Designing an antibody Fv against the putative cef modifier of suppressor tRNAs

The target is the putative cef modifier of suppressor tRNAs from Tevenvirinae.

Target sequence: MNRYEITLEEFEDTLFDPNLIVVQKEVPEKECHTTCVYVIENDVTIYSVDRVITSDGVTFWKEIFDV

Starting Fv, with its heavy chain (HC) and light chain (LC) each numbered sequentially: VH: EVQLVESGGGLVQPGGSLRLSCAASGFTFSNYAMNWVRQAPGKGLEWVGEIQNKANGYTTHYAESVKGRFTISRDDSKNSLYLQMNSLKTEDTAVYYCARHKILNLGRGNTLRLFDPWGQGTTVTVSS VL: DIVMTQTPLSLSVTPGQPASISCKSSQSLVDSNGDNLLNWVLQKPGQSPQRLIYEVTSRHSGVPDRFSGSGSGTDFTLKISRVEAEDVGVYYCMQLYDGVTFGQGTKLEIK

Structure prediction before any mutation:
């Protein structure tokens, strides 16, 4: 699994890119709330960008999926 | 370019039969469950039934209002979905839509249930 | 059978104003994974139904961000922050938890 931290700008650039097919999913957990933005190609997720909110703050991540 | 096109609607008397077709294109038809949904004149949407994909054994499920009278089938080699309607009643008068049900696996145990596309609909009128 | 109840059944809105549609289910729509199996579809005048929102909050590509969904369990809301002329039509909630059931529909008109 290839997951690494990214910036707010990279998260927003992905979420708002009109040339990408994206699906947003909110994942609330006990101490963590994640907004997952899945980038879809041919009905398969190729990568995601995630906003992770905890009591310690907000971080942003990218995860590459094997397709 | 993902498309569903219904056909076979028409005027039929009560007690009659009619067979509707739905032609699919732009996706791998055999991978997805398919549904029929109807809409009586001036009314809301009503689910009619589903047929599962090949991997799930082509099992079918029906709304109680049509069970025993309607039969859903599919021919994956022709990318086609069918609705055989028997013992038709005036309350079966509606526009009939086909629709695809896809469970999209997003990864990390997350899914999304997609119920699209919808066809343009075909009109069935059951009247004396 | 899961009953889906929408309110209001009709809504007349001045362009640029917000709109809010409520959908209530007779039982919880939360599956074993914690997902709420509630979708919204739009039927524009003279057209077939079309996708709008999946699983309460998920907008598919091409749906403007002025559309937002919220809720969980049995209570769900669709909001349009600023209604435009192209938004007219009938909005249905639909559940996918046990079979498929639609709400009665909410007709949105421009005043």
């Amino acid at each position: 699994m290839n997951r690494y931290e990214i910036t707010l700008e990279e998260f927003e650039d992905t979420l708002f890119d009109p040339n990408l097919i994206v699906v947003q999913k909110e994942v609330p957990e006990k101490e963590c709330h994640t907004t997952c933005v899945y980038v879809i190609e041919n009905d398969v997720t190729i990568y995601s960008v995630d906003r992770v909110i905890t009591s310690d703050g907000v971080t942003f991540w990218k995860e590459i999926f094997d397709v | 370019e993902v498309q569903l096109v219904e056909s076979g609607g028409g005027l039929v008397q009560p007690g009659g039969s009619l067979r509707l077709s739905c032609a699919a294109s732009g996706f791998t038809f055999s991978n997805y469950a398919m549904n029929w949904v109807r809409q009586a004149p001036g009314k809301g949407l009503e689910w009619v039934g589903e047929i599962q994909n090949k991997a799930n054994g082509y099992t079918t499920h029906y709304a109680e209002s049509v069970k025993g009278r309607f039969t859903i089938s599919r021919d994956d080699s022709k990318n086609s979905l069918y609705l055989q309607m028997n013992s038709l009643k005036t309350e079966d008068t509606a526009v009939y839509y086909c629709a695809r049900h896809k469970i999209l696996n997003l990864g990390r145990g997350n899914t999304l249930r997609l119920f699209d596309p919808w066809g343009q609909g075909t009109t069935v009128t059951v009247s004396s | 059978d899961i009953v889906m109840t929408q309110t209001p059944l009709s809504l007349s809105v001045t362009p640029g104003q917000p709109a809010s549609i409520s959908c209530k289910s007779s039982q919880s729509l939360v599956d074993s994974n914690g997902d709420n199996l509630l979708n919204w579809v739009l039927q524009k005048p003279g057209q077939s139904p079309q996708r709008l929102i999946y699983e309460v909050t998920s907008r598919h590509s091409g749906v403007p961000d002025r559309f937002s969904g919220s809720g969980s369990g049995t209570d769900f809301t669709l909001k349009i922050s600023r209604v435009e002329a192209e938004d007219v039509g009938v909005y249905y909630c639909m559940q996918l938890y046990d079979g498929v059931t639609f709400g009665q529909g909410t007709k949105l008109e421009i005043k």

All structures and binding effects described here, however plausible, are computed rather than measured.

1. What happens when HC K102L replaces a lysine that lies against target Asp43 and forms a salt bridge with it? Computed binding goes up, and the substitution enters the parent sequence. The leucine only grazes Asp43, but HC Tyr32 now packs against that residue, LC Tyr54 meets target Val23, and LC Arg59 pairs with target Glu26. One inference is that the old salt bridge did not repay the cost of stripping water from the lysine, and a neutral residue lets the Fv settle better.

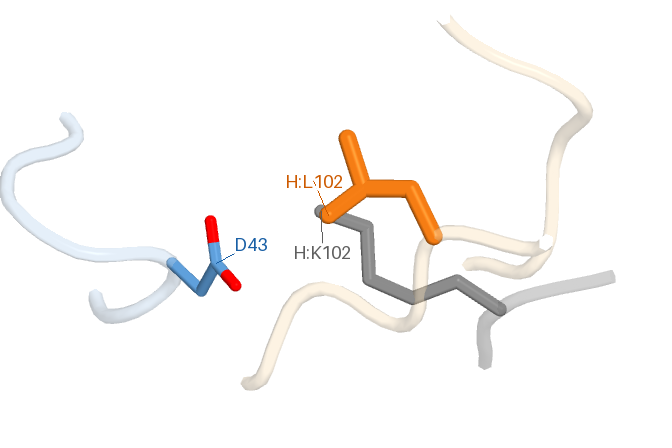
HC K102L beside target Asp43, with the old side chain in gray, the new one in orange and the target in blue. Here and below, any dashes link polar atoms that lie close in one sampled model; only those that persist from model to model count as bonds in the text.

2. HC Tyr32 rests on target Asp43 and hydrogen-bonds to it, so how does HC Y32R fare? It is predicted to diminish binding sharply. The arginine cannot be placed reliably, leaving no contacts to explain the result. Possibly a flexible, charged chain is a poor substitute for a ring with a well-placed hydroxyl, even beside an aspartate.

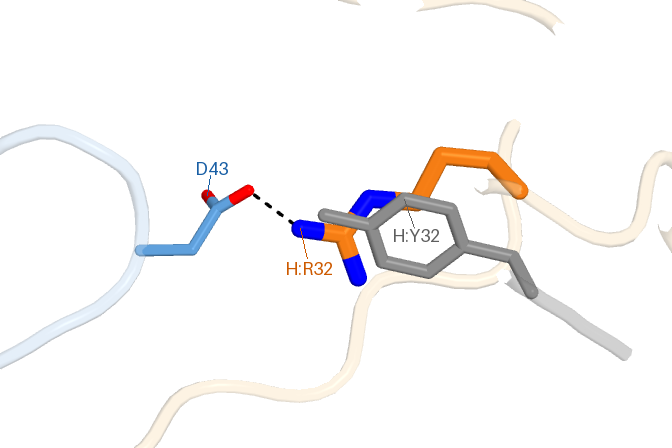
HC Y32R next to target Asp43.

3. What does HC R108G do, given that this arginine forms salt bridges with target Asp50 and Glu63, hydrogen-bonds to Ser48 and leans on Phe65, while lying near the like charge of target Arg3? The variant is expected to be a far weaker binder. Glycine makes no lasting contact, and a backbone hydrogen bond to target Thr45 is lost at HC Leu106 and gained at HC Asn105. The arginine's attractions apparently far outweigh any repulsion from Arg3.

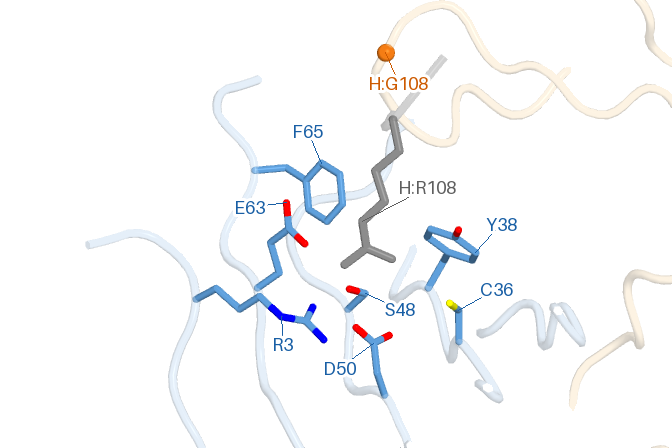
HC R108G among target Arg3, Ser48, Asp50, Glu63 and Phe65.

4. How does HC R108K, which keeps a positive charge where arginine meets target Asp50 and Glu63, compare with the parent sequence? Computed binding goes down, though less than with glycine. Lysine retains only the salt bridge to Glu63, and the backbone bonding to target Thr45 shifts as in trial 3. Its compact amino group probably cannot span the partners that arginine's broad guanidinium group reaches.

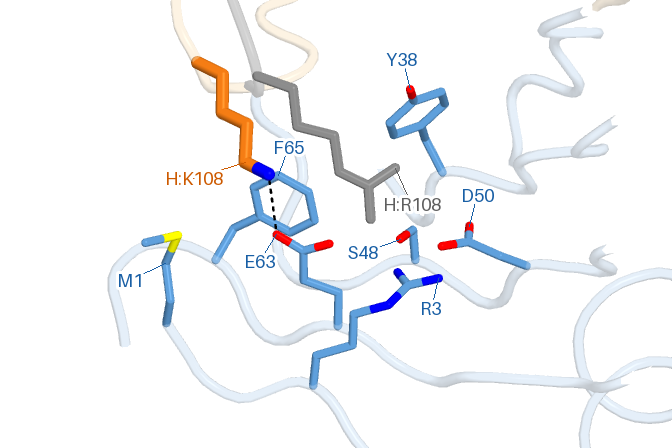
HC R108K with target Ser48, Asp50, Glu63 and Phe65.

5. What if HC R108F puts an aromatic ring where the arginine touches target Phe65 and its polar neighbors? This design is predicted to bind more weakly. The ring packs against Phe65 and HC Asn105 gains a backbone hydrogen bond to target Thr45, but the arginine's polar contacts disappear. Lysine and phenylalanine each seem to do part of arginine's job, which would explain why both lose less than glycine.

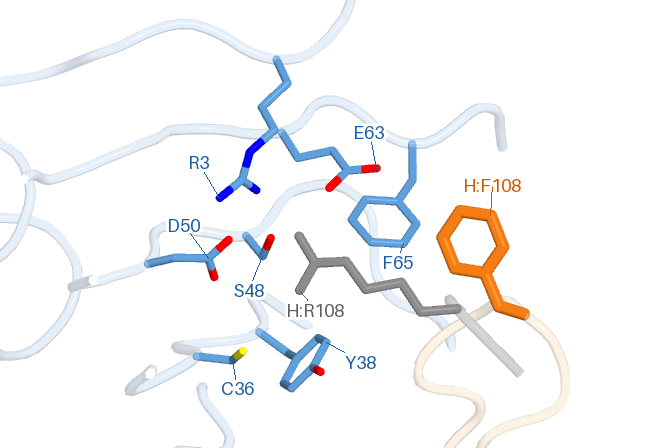
HC R108F near target Tyr38, Asp50, Glu63 and Phe65.

6. What comes of combining HC R108G, at the arginine facing target Asp50 and Glu63, with HC L112F, at a leucine resting on target Val23? Computed binding falls steeply. Neither new residue has a dependable modelled position. The glycine alone is already very costly, so the phenylalanine evidently fails to rescue it, and its own effect remains unknown.

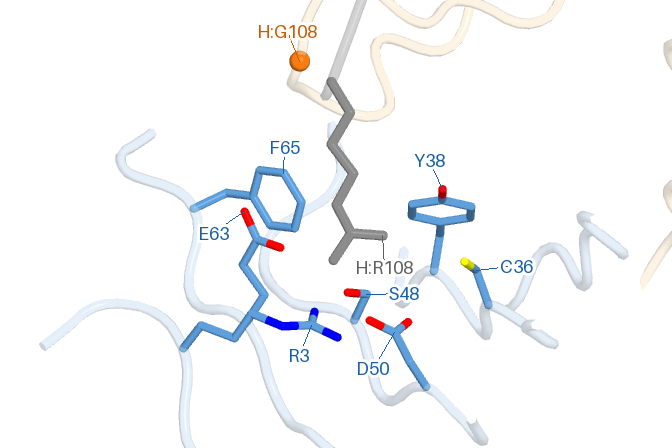
The HC R108G half of the pair, with target Ser48, Asp50, Glu63 and Phe65.

7. Since HC Leu104 lies against target Asp43, what does the positive charge of HC L104R bring? The substitution is predicted to be harmful. The arginine does form a salt bridge with Asp43 and reaches target Ile40, while HC Arg108 and Asn110 gain contacts too. However, HC Tyr32 stops packing against Asp43, and HC Asn105 loses its backbone hydrogen bonds with target Asp43 and Thr45. That backbone pairing may be worth more than the added charge pair.

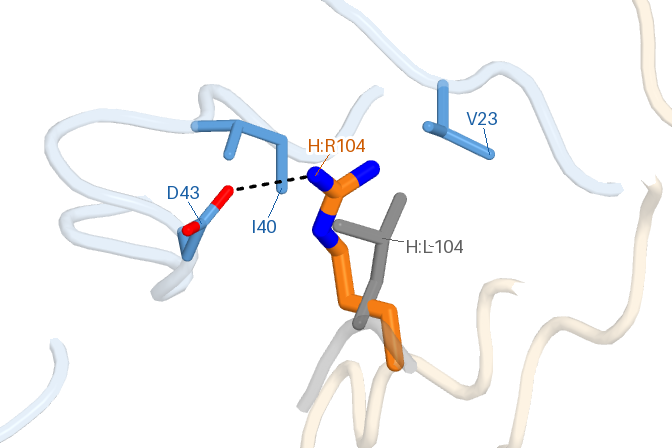
HC L104R with target Val23, Ile40 and Asp43.

8. How does HC L104F, a larger nonpolar side chain in place of the same leucine on target Asp43, turn out? It is predicted to bind much more weakly. No trustworthy pose emerges, so the cause is uncertain. With arginine and phenylalanine both faring worse, this position may have little room for anything bigger than leucine.

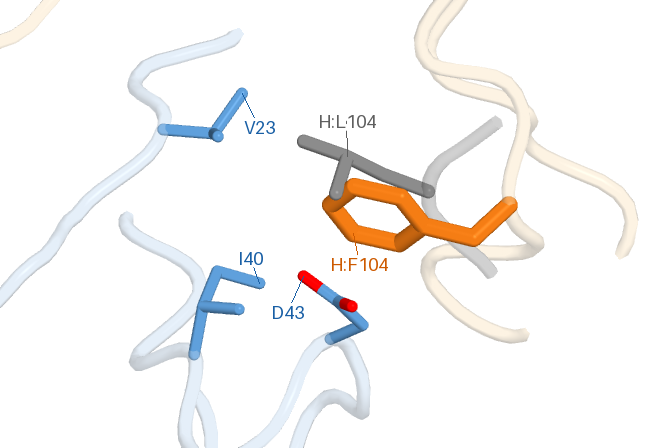
HC L104F alongside target Val23, Ile40 and Asp43.

9. What follows when HC Y32S shrinks the tyrosine on target Asp43, and HC N105D adds a charge to the residue whose backbone pairs with target Asp43 and Thr45? Together they are predicted to be very harmful, and the placement of both is uncertain. Loss of the ring or repulsion between the new aspartate and Asp43 could be responsible, but this trial cannot separate them.

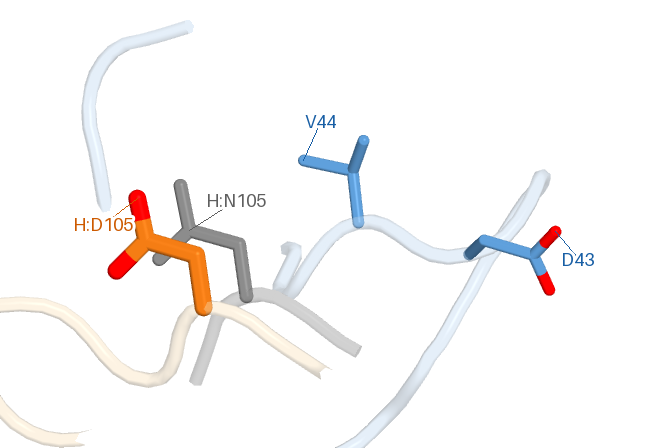
HC N105D beside target Asp43 and Val44.

10. What is the effect of HC R108E, which reverses the charge of the arginine near target Arg3, Asp50 and Glu63? A far weaker binder is expected. The glutamate has no reliable position, but repulsion from the target's acidic residues plausibly outweighs any attraction to Arg3. Arginine stays in the parent sequence.

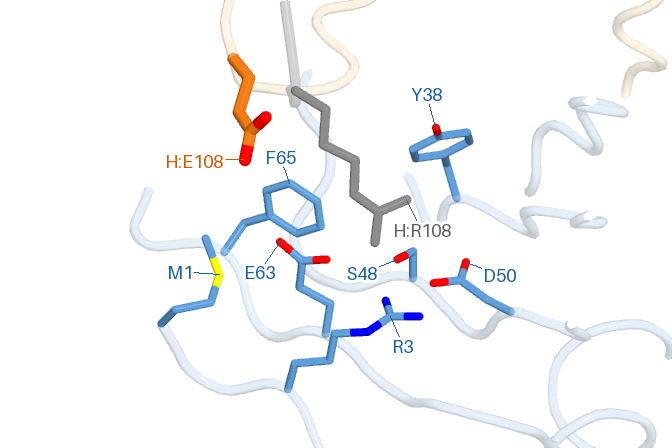
HC R108E among target Arg3, Asp50, Glu63 and Phe65.

11. Where HC Tyr32 offers target Asp43 a hydrogen bond and a packing surface, how does the smaller polar side chain of HC Y32N perform? Computed binding goes down. The asparagine has no steady hold on the target. New contacts form around target Lys25, but backbone pairing is lost between HC Asn105 and target Asp43 and Thr45, and between LC Arg59 and target Gln24. The tyrosine may therefore help to seat the whole Fv, consistent with the losses in trials 2 and 9.

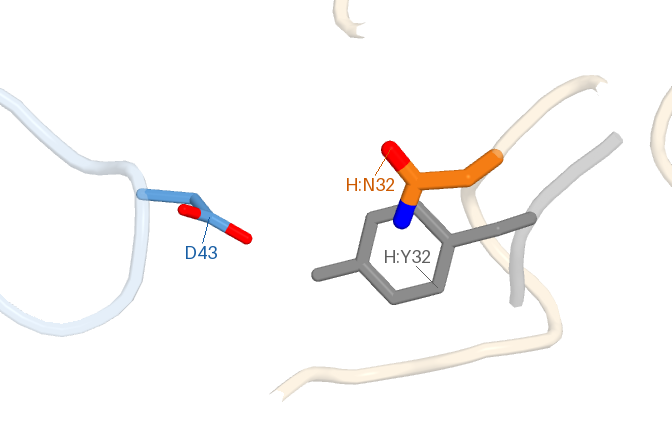
HC Y32N with target Asp43.

12. What results from pairing HC H101F, at a histidine with no stable target contact, with HC N110D, at an asparagine that just brushes target Lys25 and Tyr38? The pair is predicted to boost binding, and both substitutions join the parent sequence. The aspartate forms a salt bridge with Lys25, HC Leu102 settles against target Asp43, and the phenylalanine has no stable contact with the target. The charge pair is a tempting explanation, but the phenylalanine could help shape the loop, and neither is tested alone.

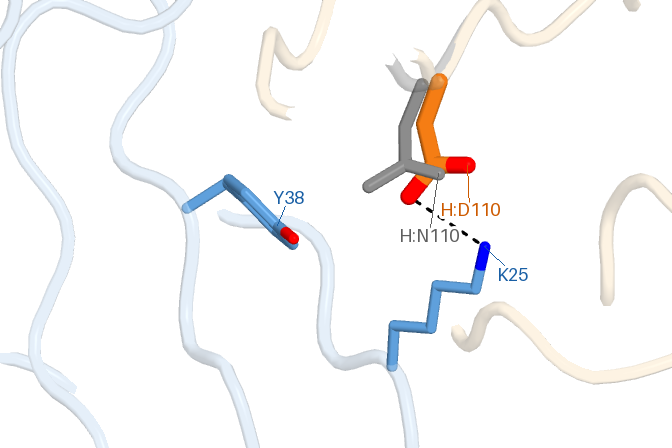
HC N110D near target Lys25 and Tyr38.

13. LC Ser58 makes only faint contact with target Val23, Gln24 and Lys25, so what does the bulkier LC S58L change? It is predicted to diminish binding. The leucine packs against Val23 and Lys25, and HC Asp110 also packs against Lys25, but HC Leu106 loses its contact with Val23. The new packing may come at the expense of a better existing fit, though the contacts alone do not establish this.

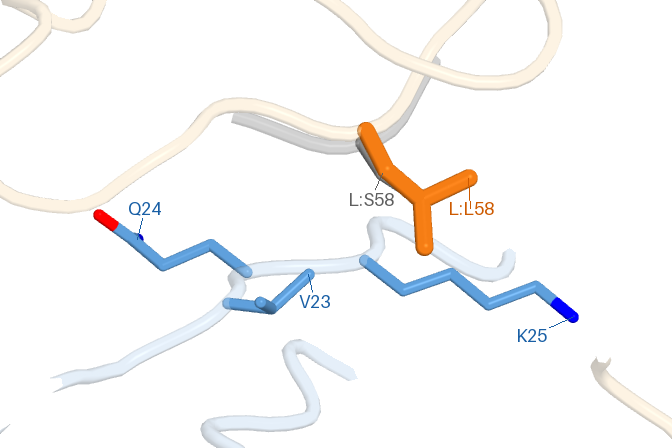
LC S58L along target Val23, Gln24 and Lys25.

14. What happens when HC L102I alters the leucine on target Asp43, while LC S61D replaces a serine that touches target Val22 and pairs with its backbone? Computed binding is about the same, and the parent sequence is kept. The aspartate preserves the Val22 contacts, reasonably so, since backbone bonds need no particular side chain. The isoleucine only skims Asp43, and HC Leu106 leaves target Val23. The substitutions could each be harmless, or their effects could cancel.

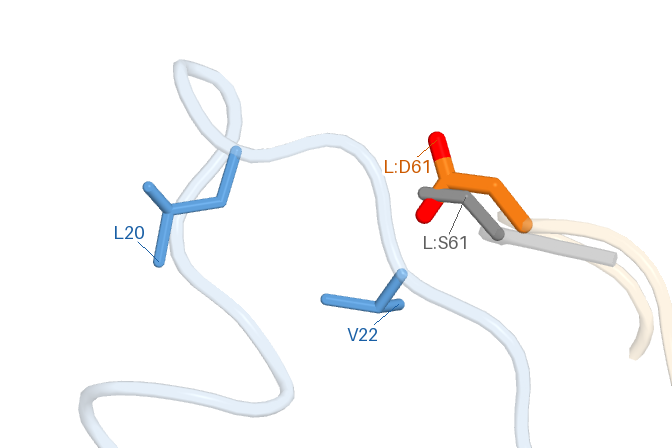
LC S61D next to target Leu20 and Val22.

15. How does the design respond to LC Y54L, at a framework tyrosine that by now scarcely reaches target Val23? It is predicted to bind more tightly and becomes the parent sequence. The leucine makes no persistent target contact, so the contacts do not explain the gain. A smaller side chain might let the neighboring loops sit more comfortably.

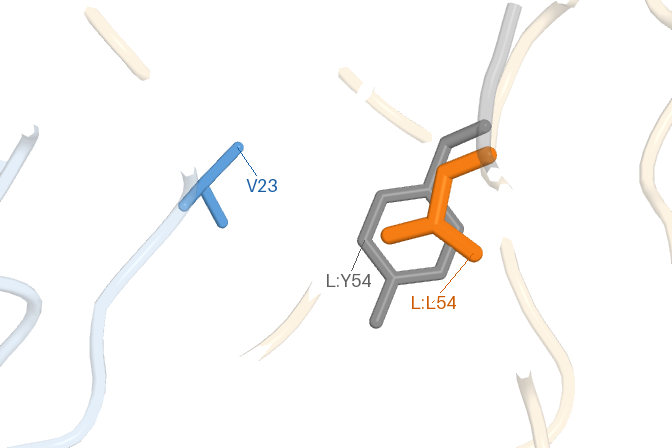
LC Y54L with target Val23.

16. What does LC H60F do in place of a histidine that lightly touches target Ile21, Val22 and Val23? It is predicted to be harmless but no real help, and is not carried forward. The phenylalanine rests on Ile21, while LC Arg59 loses its salt bridge with target Glu26. The nonpolar gain and the polar loss may roughly balance.

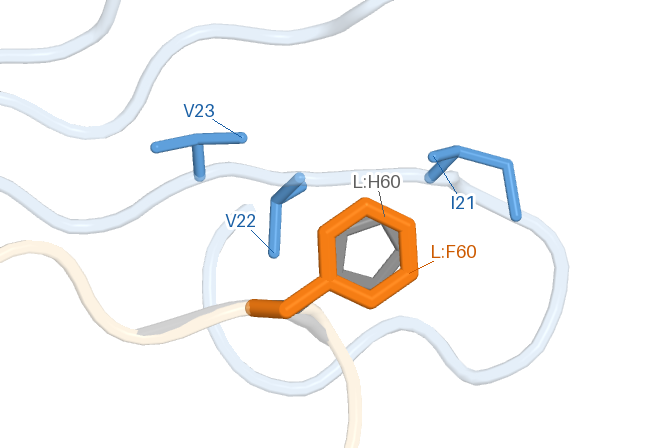
LC H60F beside target Ile21, Val22 and Val23.

The best design in the series comes from trial 15 and carries HC K102L, H101F and N110D with LC Y54L. It is expected to be a far stronger binder than the starting Fv, and its interface is modelled with confidence.

Final sequence: VH: EVQLVESGGGLVQPGGSLRLSCAASGFTFSNYAMNWVRQAPGKGLEWVGEIQNKANGYTTHYAESVKGRFTISRDDSKNSLYLQMNSLKTEDTAVYYCARFLILNLGRGDTLRLFDPWGQGTTVTVSS VL: DIVMTQTPLSLSVTPGQPASISCKSSQSLVDSNGDNLLNWVLQKPGQSPQRLILEVTSRHSGVPDRFSGSGSGTDFTLKISRVEAEDVGVYYCMQLYDGVTFGQGTKLEIK

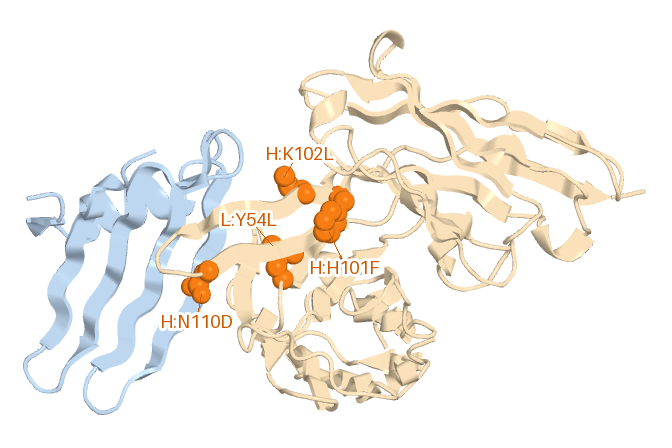
The whole final complex, with the target in pale blue, the binder in pale orange and the side chains that differ from the start as orange spheres.

For this target, the predictions favor arginine at HC 108, where it joins charge pairing with target Asp50 and Glu63 to a hydrogen bond with Ser48 and packing against Tyr38 and Phe65. Around target Asp43 they favor neutral side chains that fit: tyrosine at HC 32 and leucine at HC 102 and 104. HC Leu106 and Leu112 supply nonpolar cover for target Val23. An aspartate at HC 110, facing target Lys25, is favored in combination with HC Phe101, and leucine is preferred to tyrosine at LC 54.

The modelled interface also rests on backbone pairing: HC Asn105 with target Asp43 and Thr45, LC Ser61 with target Val22, and LC Arg59 with target Gln24, backed by its salt bridge to target Glu26. The predictions argue against replacing HC Arg108 or Tyr32, enlarging HC Leu104 or LC Ser58, and adding positive charge beside target Asp43 merely because it is acidic. They favor judging each new contact by what it disturbs elsewhere.